Side-chain replacements in an antibody against a DUF6950 protein

The target is a DUF6950 domain-containing protein from Acidobacteriaceae, possibly a single domain of it.

Target sequence: MSLPKKQHWHTRAFHPFLVDRAQTPFAWGTNDCALFSADAILANTGVDIATDFRGKYTDKRSAFLLIRSLTGGSTVADAAAYCAQKHGLVEHQHPLMAKRGDLVVVADGDELICGVVHLSGHVISVSESDTVRLPITKVVRSWSV

The site consists mostly of loops, and the binder is an antibody Fv with a heavy and a light chain.

Starting design: VH: QVQLQESGPGLVKPSETLSLTCTVSGFLTEDNWYHWVRQAPGKGLEWLGVIDLEDLILYNTPFTSRLTISVDTSKNQFSLKLSSVTAADTAVYYCARVNSNNKEHWGQGTLVTVSS VL: EIVLTQSPDFQSVTPKEKVTITCRASQSVSKNLHWYQQKPDQSPKLLIKHASELVSGIPSRFSGSGSGTDFTLTINSLEAEDAATYYCQQSLHLPLTFGQGTKLEIK

Predicted complex (target, then binder):
């Protein structure tokens, strides 16, 4: 099951969202990889999957305490799975078989990063150092949006 | 219920190109992934690759130089071409479709024999 | 490439008995391990996805468990129609790989 997308969402919602967000720096609680991904989905669908997280943490420590409180887990992947389950998003049996706008978790070394799939087979997100653009082959979990 | 049917020559000569087509009842749609899997006689299953209607094409690593998977939305077909075949490529070839709810539909399979 | 090793390769089983098939992955696949059934001259059929999630329409006598490297498929009370070859399949790492198969026959 997936969320209904807006008419012409990839050109009229997703692309403008990415252009608008390109100049926004990383910030825990406002523009981190999880909230960036939720904001992209919100732009594309009108649904905020992150309502249990949004506005409830202000730094890395409080973010991970909240993840543990809500999920019993300790990773960004646990947060993504929680939000996906709450909204009935189906986890892909084959994580690498995700489409544009899908919610994903990528592995970059030892770090897990939430993101969304974009054109040319890449995942788009943000991190503390800069905008993240990683190949879809780094995806370890994915959900149909 | 969606149905898939493999078609193509049952016999291919060594060094030539094995070419198969999978015809899908109804339409190819964006929320689906289209796979090829094969099974040598008396052996297990071997995944060959997957294609979707966007930019995804992935191949099993040993096949990357010989295998091409393509789609023709106007004919509701996706296809497999395997070049430079040998007897080791003799197998039943299956096509399969997986949708966004992880529901799978498999063709019945077609035996391709590589022999002179 | 992730190697999936199933055990046993073959088992002859009396109806109504419990059957356990194991699958060991050469490295962790988390919960990305799925079970397929294949009857002679038929295409494979998905039974269990994500290690333990029973596919709609599959009898409840089938169940799956495990995470990481060690997985189990259980048939709690074997029926005659369950005679088939069973494959585990991992979907975390490319290429997608299947186990070598476990053939079940009815005594």
């Amino acid at each position: 099951m997936s969320l209904p997308k807006k008419q012409h969402w990839h050109t009229r919602a997703f692309h403008p969202f990415l252009v608008d967000r390109a100049q926004t720096p990383f910030a825990w609680g406002t523009n981190d990889c999880a909230l960036f991904s939720a904001d992209a989905i919100l732009a594309n669908t009108g649904v905020d999957i992150a309502t249990d997280f949004r506005g409830k943490y202000t730094d890395k420590r409080s973010a991970f305490l909240l993840i543990r409180s809500l999920t019993g887990g300790s990773t960004v992947a646990d947060a993504a799975a929680y939000c996906a389950q709450k909204h009935g998003l189906v986890e892909h049996q084959h994580p690498l078989m995700a489409k544009r706008g899908d919610l994903v978790v990528v592995a970059d070394g030892d770090e897990l990063i939430c993101g969304v799939v974009h054109l040319s087979g890449h995942v788009i997100s943000v991190s503390e150092s800069d905008t993240v653009r990683l190949p879809i082959t780094k995806v370890v979990r994915s959900w149909s949006v | 219920q969606v149905q898939l049917q493999e078609s193509g020559p049952g016999l291919v000569k060594p060094s030539e190109t094995l070419s198969l087509t999978c015809t899908v009842s109804g339409f190819l749609t964006e929320d689906n992934w289209y796979h090829w899997v094969r099974q040598a006689p008396g052996k297990g299953l071997e995944w060959l690759g997957v294609i979707d209607l966007e930019d995804l094409i992935l191949y099993n690593t040993p096949f990357t130089s010989r295998l091409t998977i393509s789609v023709d939305t106007s004919k509701n077909q996706f296809s497999l071409k395997l070049s430079s075949v040998t007897a080791a490529d003799t197998a039943v070839y299956y096509c399969a479709r997986v949708n966004s709810n992880n529901k799978e539909h498999w063709g019945q399979g077609t035996l391709v024999t590589v022999s002179s | 490439e992730i190697v999936l090793t199933q055990s046993p390769d073959f088992q002859s089983v009396t109806p109504k008995e419990k059957v356990t098939i194991t699958c060991r992955a050469s490295q962790s696949v988390s919960k990305n391990l799925h079970w397929y059934q294949q009857k002679p001259d038929q295409s494979p059929k998905l039974l269990i996805k994500h290690a333990s999630e029973l596919v709609s329409g599959i009898p409840s006598r089938f169940s799956g468990s495990g995470s990481g490297t060690d997985f189990t498929l259980t048939i709690n009370s074997l029926e005659a129609e369950d005679a088939a070859t069973y494959y585990c399949q991992q979907s975390l790492h490319l290429p997608l790989t299947f186990g070598q198969g476990t053939k079940l026959e009815i005594k």

Numbering is sequential along each chain. Antibody residues are marked heavy or light, and all others belong to the target. The site centres on Glu91 through Arg100, with Ser120, Val140 and Arg141 nearby. At the start, the light chain mainly covers Glu91 through Leu96, while the heavy chain surrounds Met97 and reaches Gln93 with CDR-H3. All structures and binding effects here come from computation, not experiment. Each mutant is built on and compared with the reference, the best design so far.

1. The binder bearing light Asn32→Tyr/Ser91→Gly is predicted to stick to the target better than the reference. In CDR-L1, light Asn32 only grazes the surface, whereas the longer tyrosine lies against Glu91 and Pro95 and hydrogen-bonds to Glu91 and Arg141. Neighbouring light Lys31 gains a salt bridge to Glu91, though it also approaches the like-charged Arg141. In CDR-L3, glycine gives up the serine's bond to the Gln93 backbone and its packing on His94. The gains appear to outweigh the losses, but neither replacement is tested alone. This mutant becomes the reference.

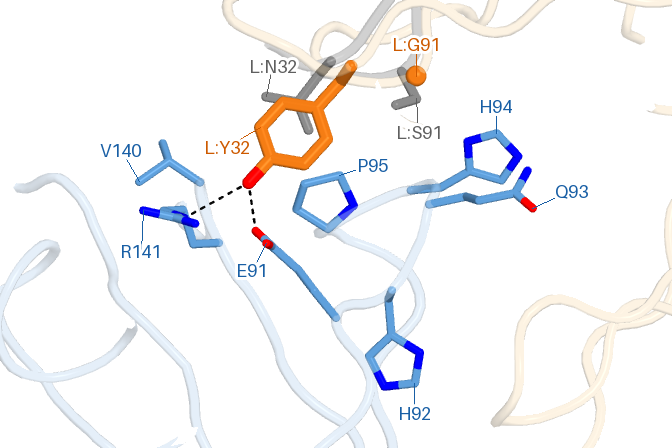
Light Asn32→Tyr/Ser91→Gly beside target Glu91, Gln93, Pro95 and Arg141, with old side chains gray, new ones orange and target residues blue. Each close-up shows one of several predicted models, with close polar atoms joined by dashes; only those that persist from model to model count as bonds in the text.

2. The heavy Trp33→Asn/light Leu92→Arg change increases the binder's predicted affinity. In CDR-H1, tryptophan rests on His92, Met97, Ala98 and Lys99, while the small asparagine only brushes Met97 and Lys99. In CDR-L3, arginine settles against Val140, which leucine scarcely reaches. Its long aliphatic stem may help, but the contacts do not explain why losing so much tryptophan packing is tolerated. Both replacements are carried forward.

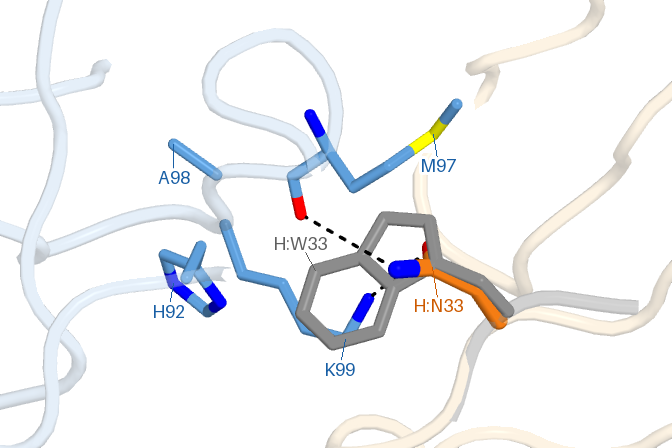
Heavy Trp33→Asn beside target His92, Met97, Ala98 and Lys99.

3. Carrying heavy Ser100→Thr/light Tyr32→Phe, the binder is expected to bind much like the reference. Serine and threonine both sit loosely in CDR-H3, near Val90 and Ser144. Phenylalanine loses the tyrosine's hydrogen bonds but still covers Glu91 and Pro95 and leans on Arg141, suggesting that the ring matters more than its hydroxyl. The reference is unchanged.

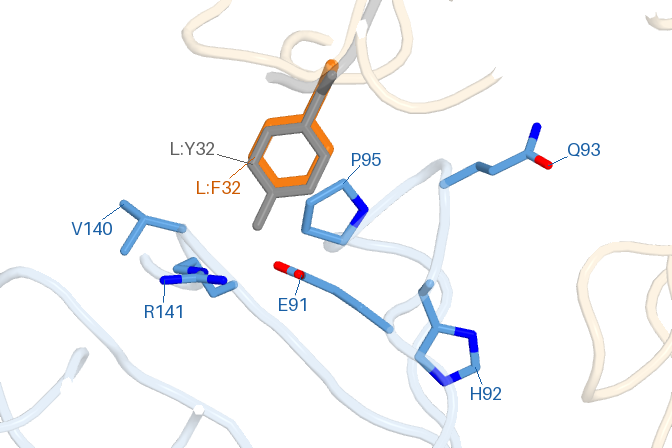
Light Tyr32→Phe beside target Glu91, Pro95 and Arg141.

4. For heavy Asp52→Ile/light Lys31→Ser, the computed verdict is roughly neutral for binding. In CDR-H2, isoleucine trades a salt bridge with Lys99 for packing on Met97, which heavy Leu56 stops contacting. The light-chain serine gives up the bridge to Glu91. These charge pairs may contribute little, or new packing, including heavy Asp31 on Lys99, may offset their loss. Neither replacement is kept.

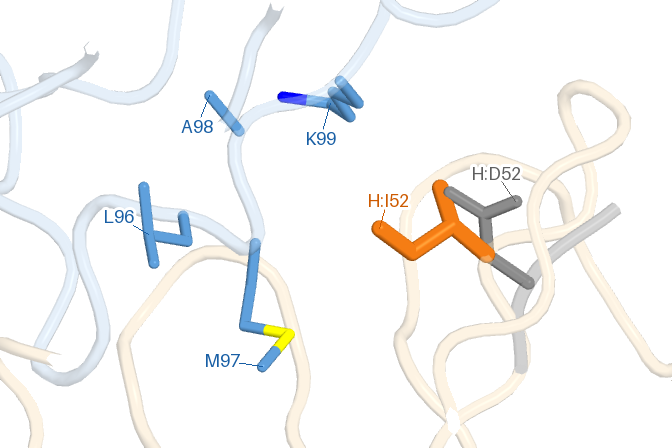
Heavy Asp52→Ile beside target Met97 and Lys99.

5. The binder bearing light Tyr32→Phe/Gly91→Leu is predicted to stick far worse than the reference. Phenylalanine again keeps the ring contacts. Leucine presses on Gln93 and His94, which glycine only skirts, while light His34 loses its bond to the Gln93 backbone and light Lys49 its packing on that residue. Since mutant 3 tolerates the phenylalanine, crowding by leucine is the likelier cause. The pair is dropped.

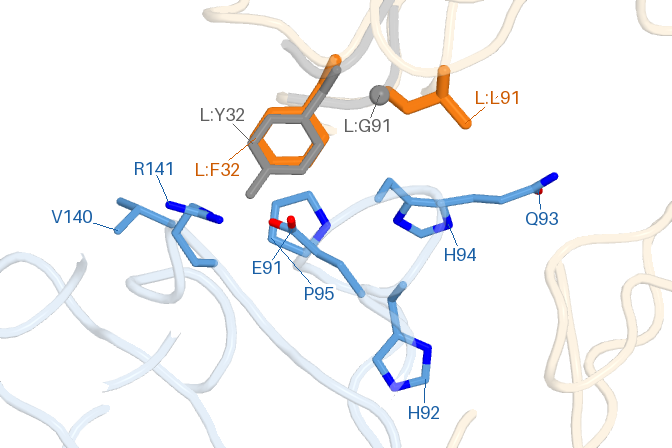
Light Tyr32→Phe/Gly91→Leu beside target Glu91, Gln93, His94 and Pro95.

6. The heavy Asn33→Asp/light His50→Tyr change sharply decreases predicted affinity. Aspartate turns a faint contact with Lys99 into a salt bridge. In CDR-L2, histidine packs against Glu91 and bonds to the His92 backbone; the larger tyrosine instead bonds to the Glu91 backbone and rests on Gln93. Heavy Asn102 also loses its packing on His92. Either replacement could be responsible, and neither is kept.

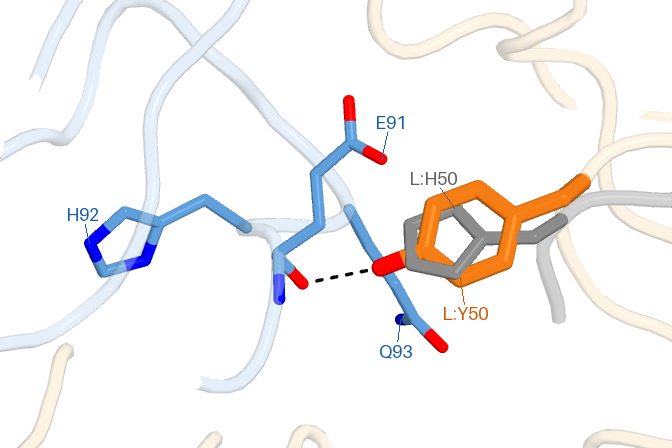
Light His50→Tyr beside target Glu91, His92 and Gln93.

7. Carrying light Gly91→Tyr, the binder is expected to bind far worse than the reference. No reliable bound arrangement emerges, so its contacts are unknown. Glycine lies close to Gln93, His94 and Pro95, and together with mutant 5 this result suggests too little room for a bulky side chain. Glycine stays.

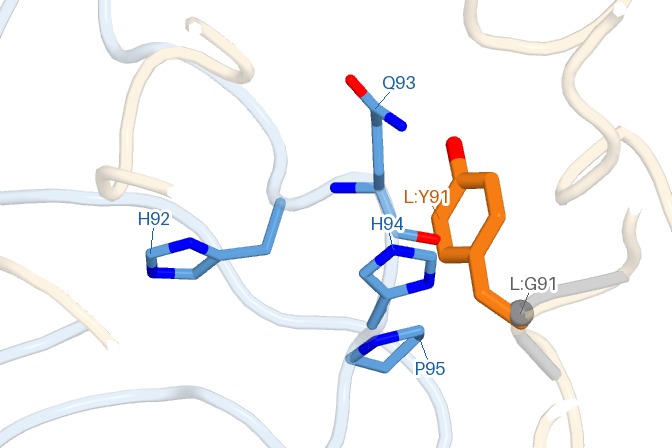
Light Gly91→Tyr laid onto the reference pose, beside target Gln93, His94 and Pro95.

8. For heavy Asn33→Asp alone, the computed verdict is strongly destabilizing for binding. Asparagine sits lightly against Met97 and Lys99, but the mutant cannot be placed on the target with confidence. A charge beside the hydrophobic Met97 may cost more in lost hydration than a salt bridge repays. This replacement could account for mutant 6, leaving the effect of light Tyr50 unresolved. Asparagine stays.

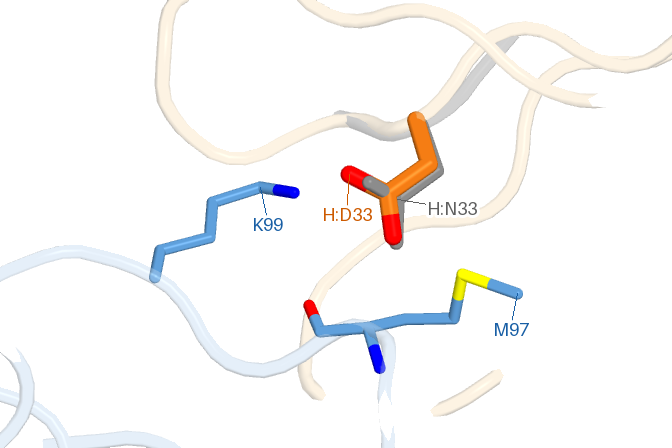
Heavy Asn33→Asp laid onto the reference pose, beside target Met97 and Lys99.

9. The binder bearing heavy Leu58→Phe is predicted to stick far better than the reference. This CDR-H2 leucine touches Met97, yet phenylalanine makes no consistent target contact. Elsewhere, heavy Glu54 gains packing on Arg100, and light Arg92 a hydrogen bond to the Val139 backbone. The ring may help position the binding loops, since its own contacts do not explain the gain. This mutant becomes the reference.

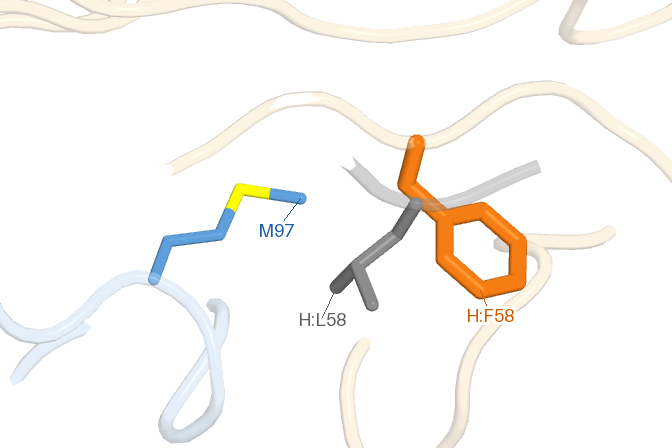
Heavy Leu58→Phe with target Met97.

10. The heavy Asp31→Gln/light His50→Asp change greatly decreases predicted affinity. In the reference, heavy Asp31 of CDR-H1 rests on Lys99, while light His50 lies against Glu91 and Gln93 and bonds to the His92 backbone. The mutant yields no trustworthy model of the complex. Repulsion between the new aspartate and Glu91 is plausible, although the glutamine may contribute. Both replacements are discarded.

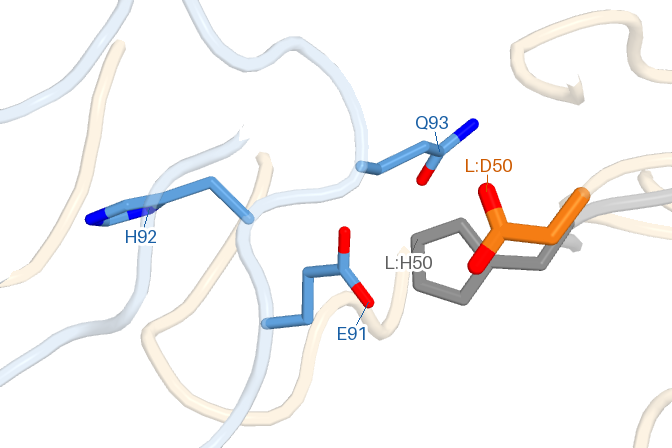
Light His50→Asp beside target Glu91, His92 and Gln93.

11. Carrying heavy Asp55→Asn/light Leu94→His, the binder is expected to bind far worse than the reference. The CDR-H2 aspartate forms a salt bridge with Arg100 and bonds to the Ser120 backbone; neutral asparagine holds neither. In CDR-L3, histidine hardly reaches Leu96, where leucine supplies hydrophobic packing. Light Arg92 also loses its bond to Val139. Both replacements plausibly hurt, and the reference stands.

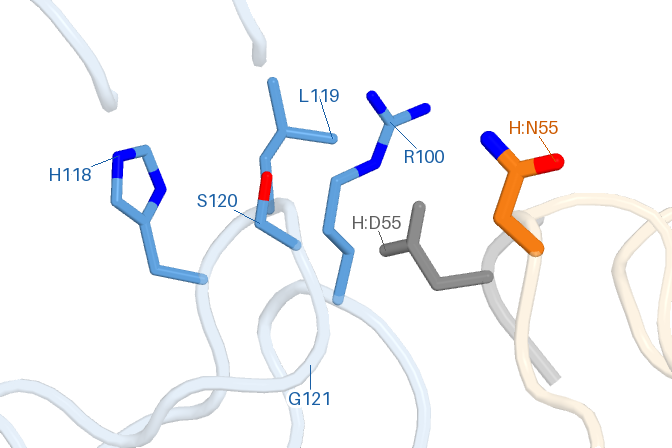
Heavy Asp55→Asn beside target Arg100 and Ser120.

12. For heavy Ser100→Asn/light Tyr32→His, the computed verdict is destabilizing for binding. Asparagine, like serine, makes only glancing contacts. Histidine still covers Glu91 and Pro95 but lacks the tyrosine's current hydrogen bonds to Glu91 and the Val140 backbone. The heavy Asp55 bridge to Arg100 and the light Arg92 bond to Val139 also disappear, so the cause may lie beyond the replaced positions. Neither replacement is kept.

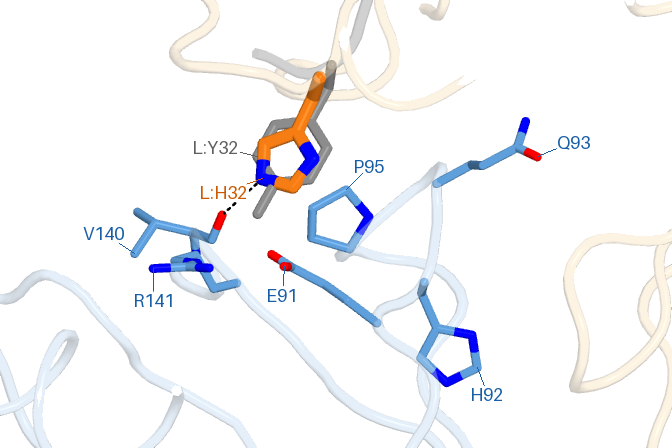
Light Tyr32→His beside target Glu91, Pro95 and Val140.

13. The binder bearing heavy Ser100→Phe is predicted to stick far worse than the reference. Despite its size, phenylalanine only grazes Ser2, Val90 and Ser144, much as serine skims the last two. Heavy Asp55 again loses its salt bridge. Local contacts do not explain so large a drop, though the ring might distort CDR-H3. Serine stays.

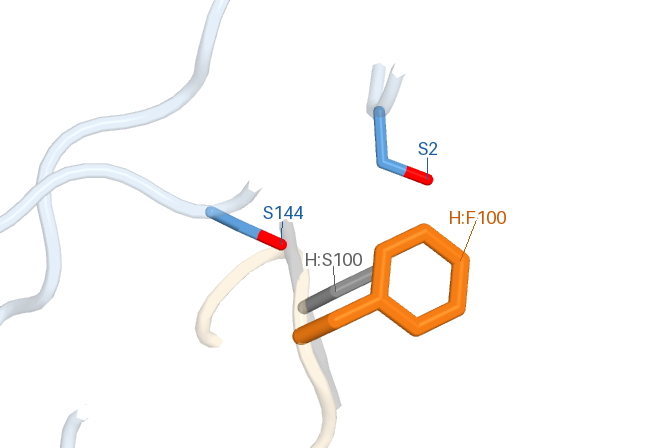
Heavy Ser100→Phe beside target Ser2 and Ser144.

14. The light Arg92→Ile/Leu96→Phe change decreases predicted affinity. In CDR-L3, isoleucine packs against Pro95 and Val140 but lacks arginine's bond to the Val139 backbone. Phenylalanine keeps the leucine's contact with His94 and loses that with Met97. Heavy Phe58 gains packing on Met97 and Thr137, but heavy His35 leaves Met97 and heavy Asp55 loses its bonds to Arg100 and Ser120. The added hydrophobic contact apparently fails to compensate, and the reference stands.

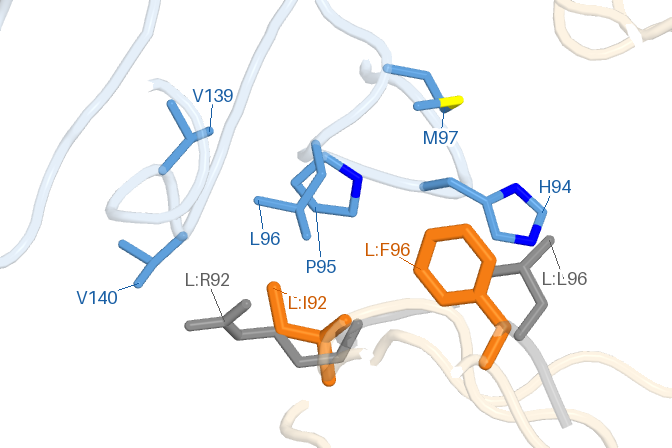
Light Arg92→Ile/Leu96→Phe beside target His94, Pro95, Met97, Val139 and Val140.

The best design overall is mutant 9, which carries heavy Trp33→Asn/Leu58→Phe and light Asn32→Tyr/Ser91→Gly/Leu92→Arg. It is predicted to bind far better than the starting design, with a confidently modelled interface.

Final design: VH: QVQLQESGPGLVKPSETLSLTCTVSGFLTEDNNYHWVRQAPGKGLEWLGVIDLEDLIFYNTPFTSRLTISVDTSKNQFSLKLSSVTAADTAVYYCARVNSNNKEHWGQGTLVTVSS VL: EIVLTQSPDFQSVTPKEKVTITCRASQSVSKYLHWYQQKPDQSPKLLIKHASELVSGIPSRFSGSGSGTDFTLTINSLEAEDAATYYCQQGRHLPLTFGQGTKLEIK

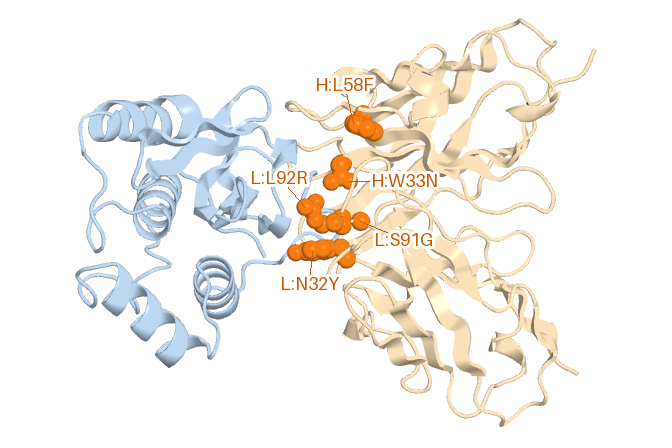
The final complex, with the target pale blue, the binder pale orange and side chains that differ from the start as orange spheres.

Along target Glu91 through Pro95, the predictions favor tyrosine or phenylalanine at light 32, backbone hydrogen bonds from light His34, light His50 and heavy Asn102, and a tiny residue at light 91. Around Met97 they favor packing by heavy His35, Val50 and Leu56 and light Leu96, with neutral asparagine at heavy 33. At the edges, they favor an acidic heavy 55 facing Arg100 and Ser120, leucine at light 94 against target Leu96, and arginine at light 92 reaching Val139, although these preferences rest on paired replacements. Phenylalanine at heavy 58 is favored on its own, apparently indirectly. The predictions argue against bulk at light 91 or heavy 100, a negative charge at heavy 33 and, less certainly, one at light 50.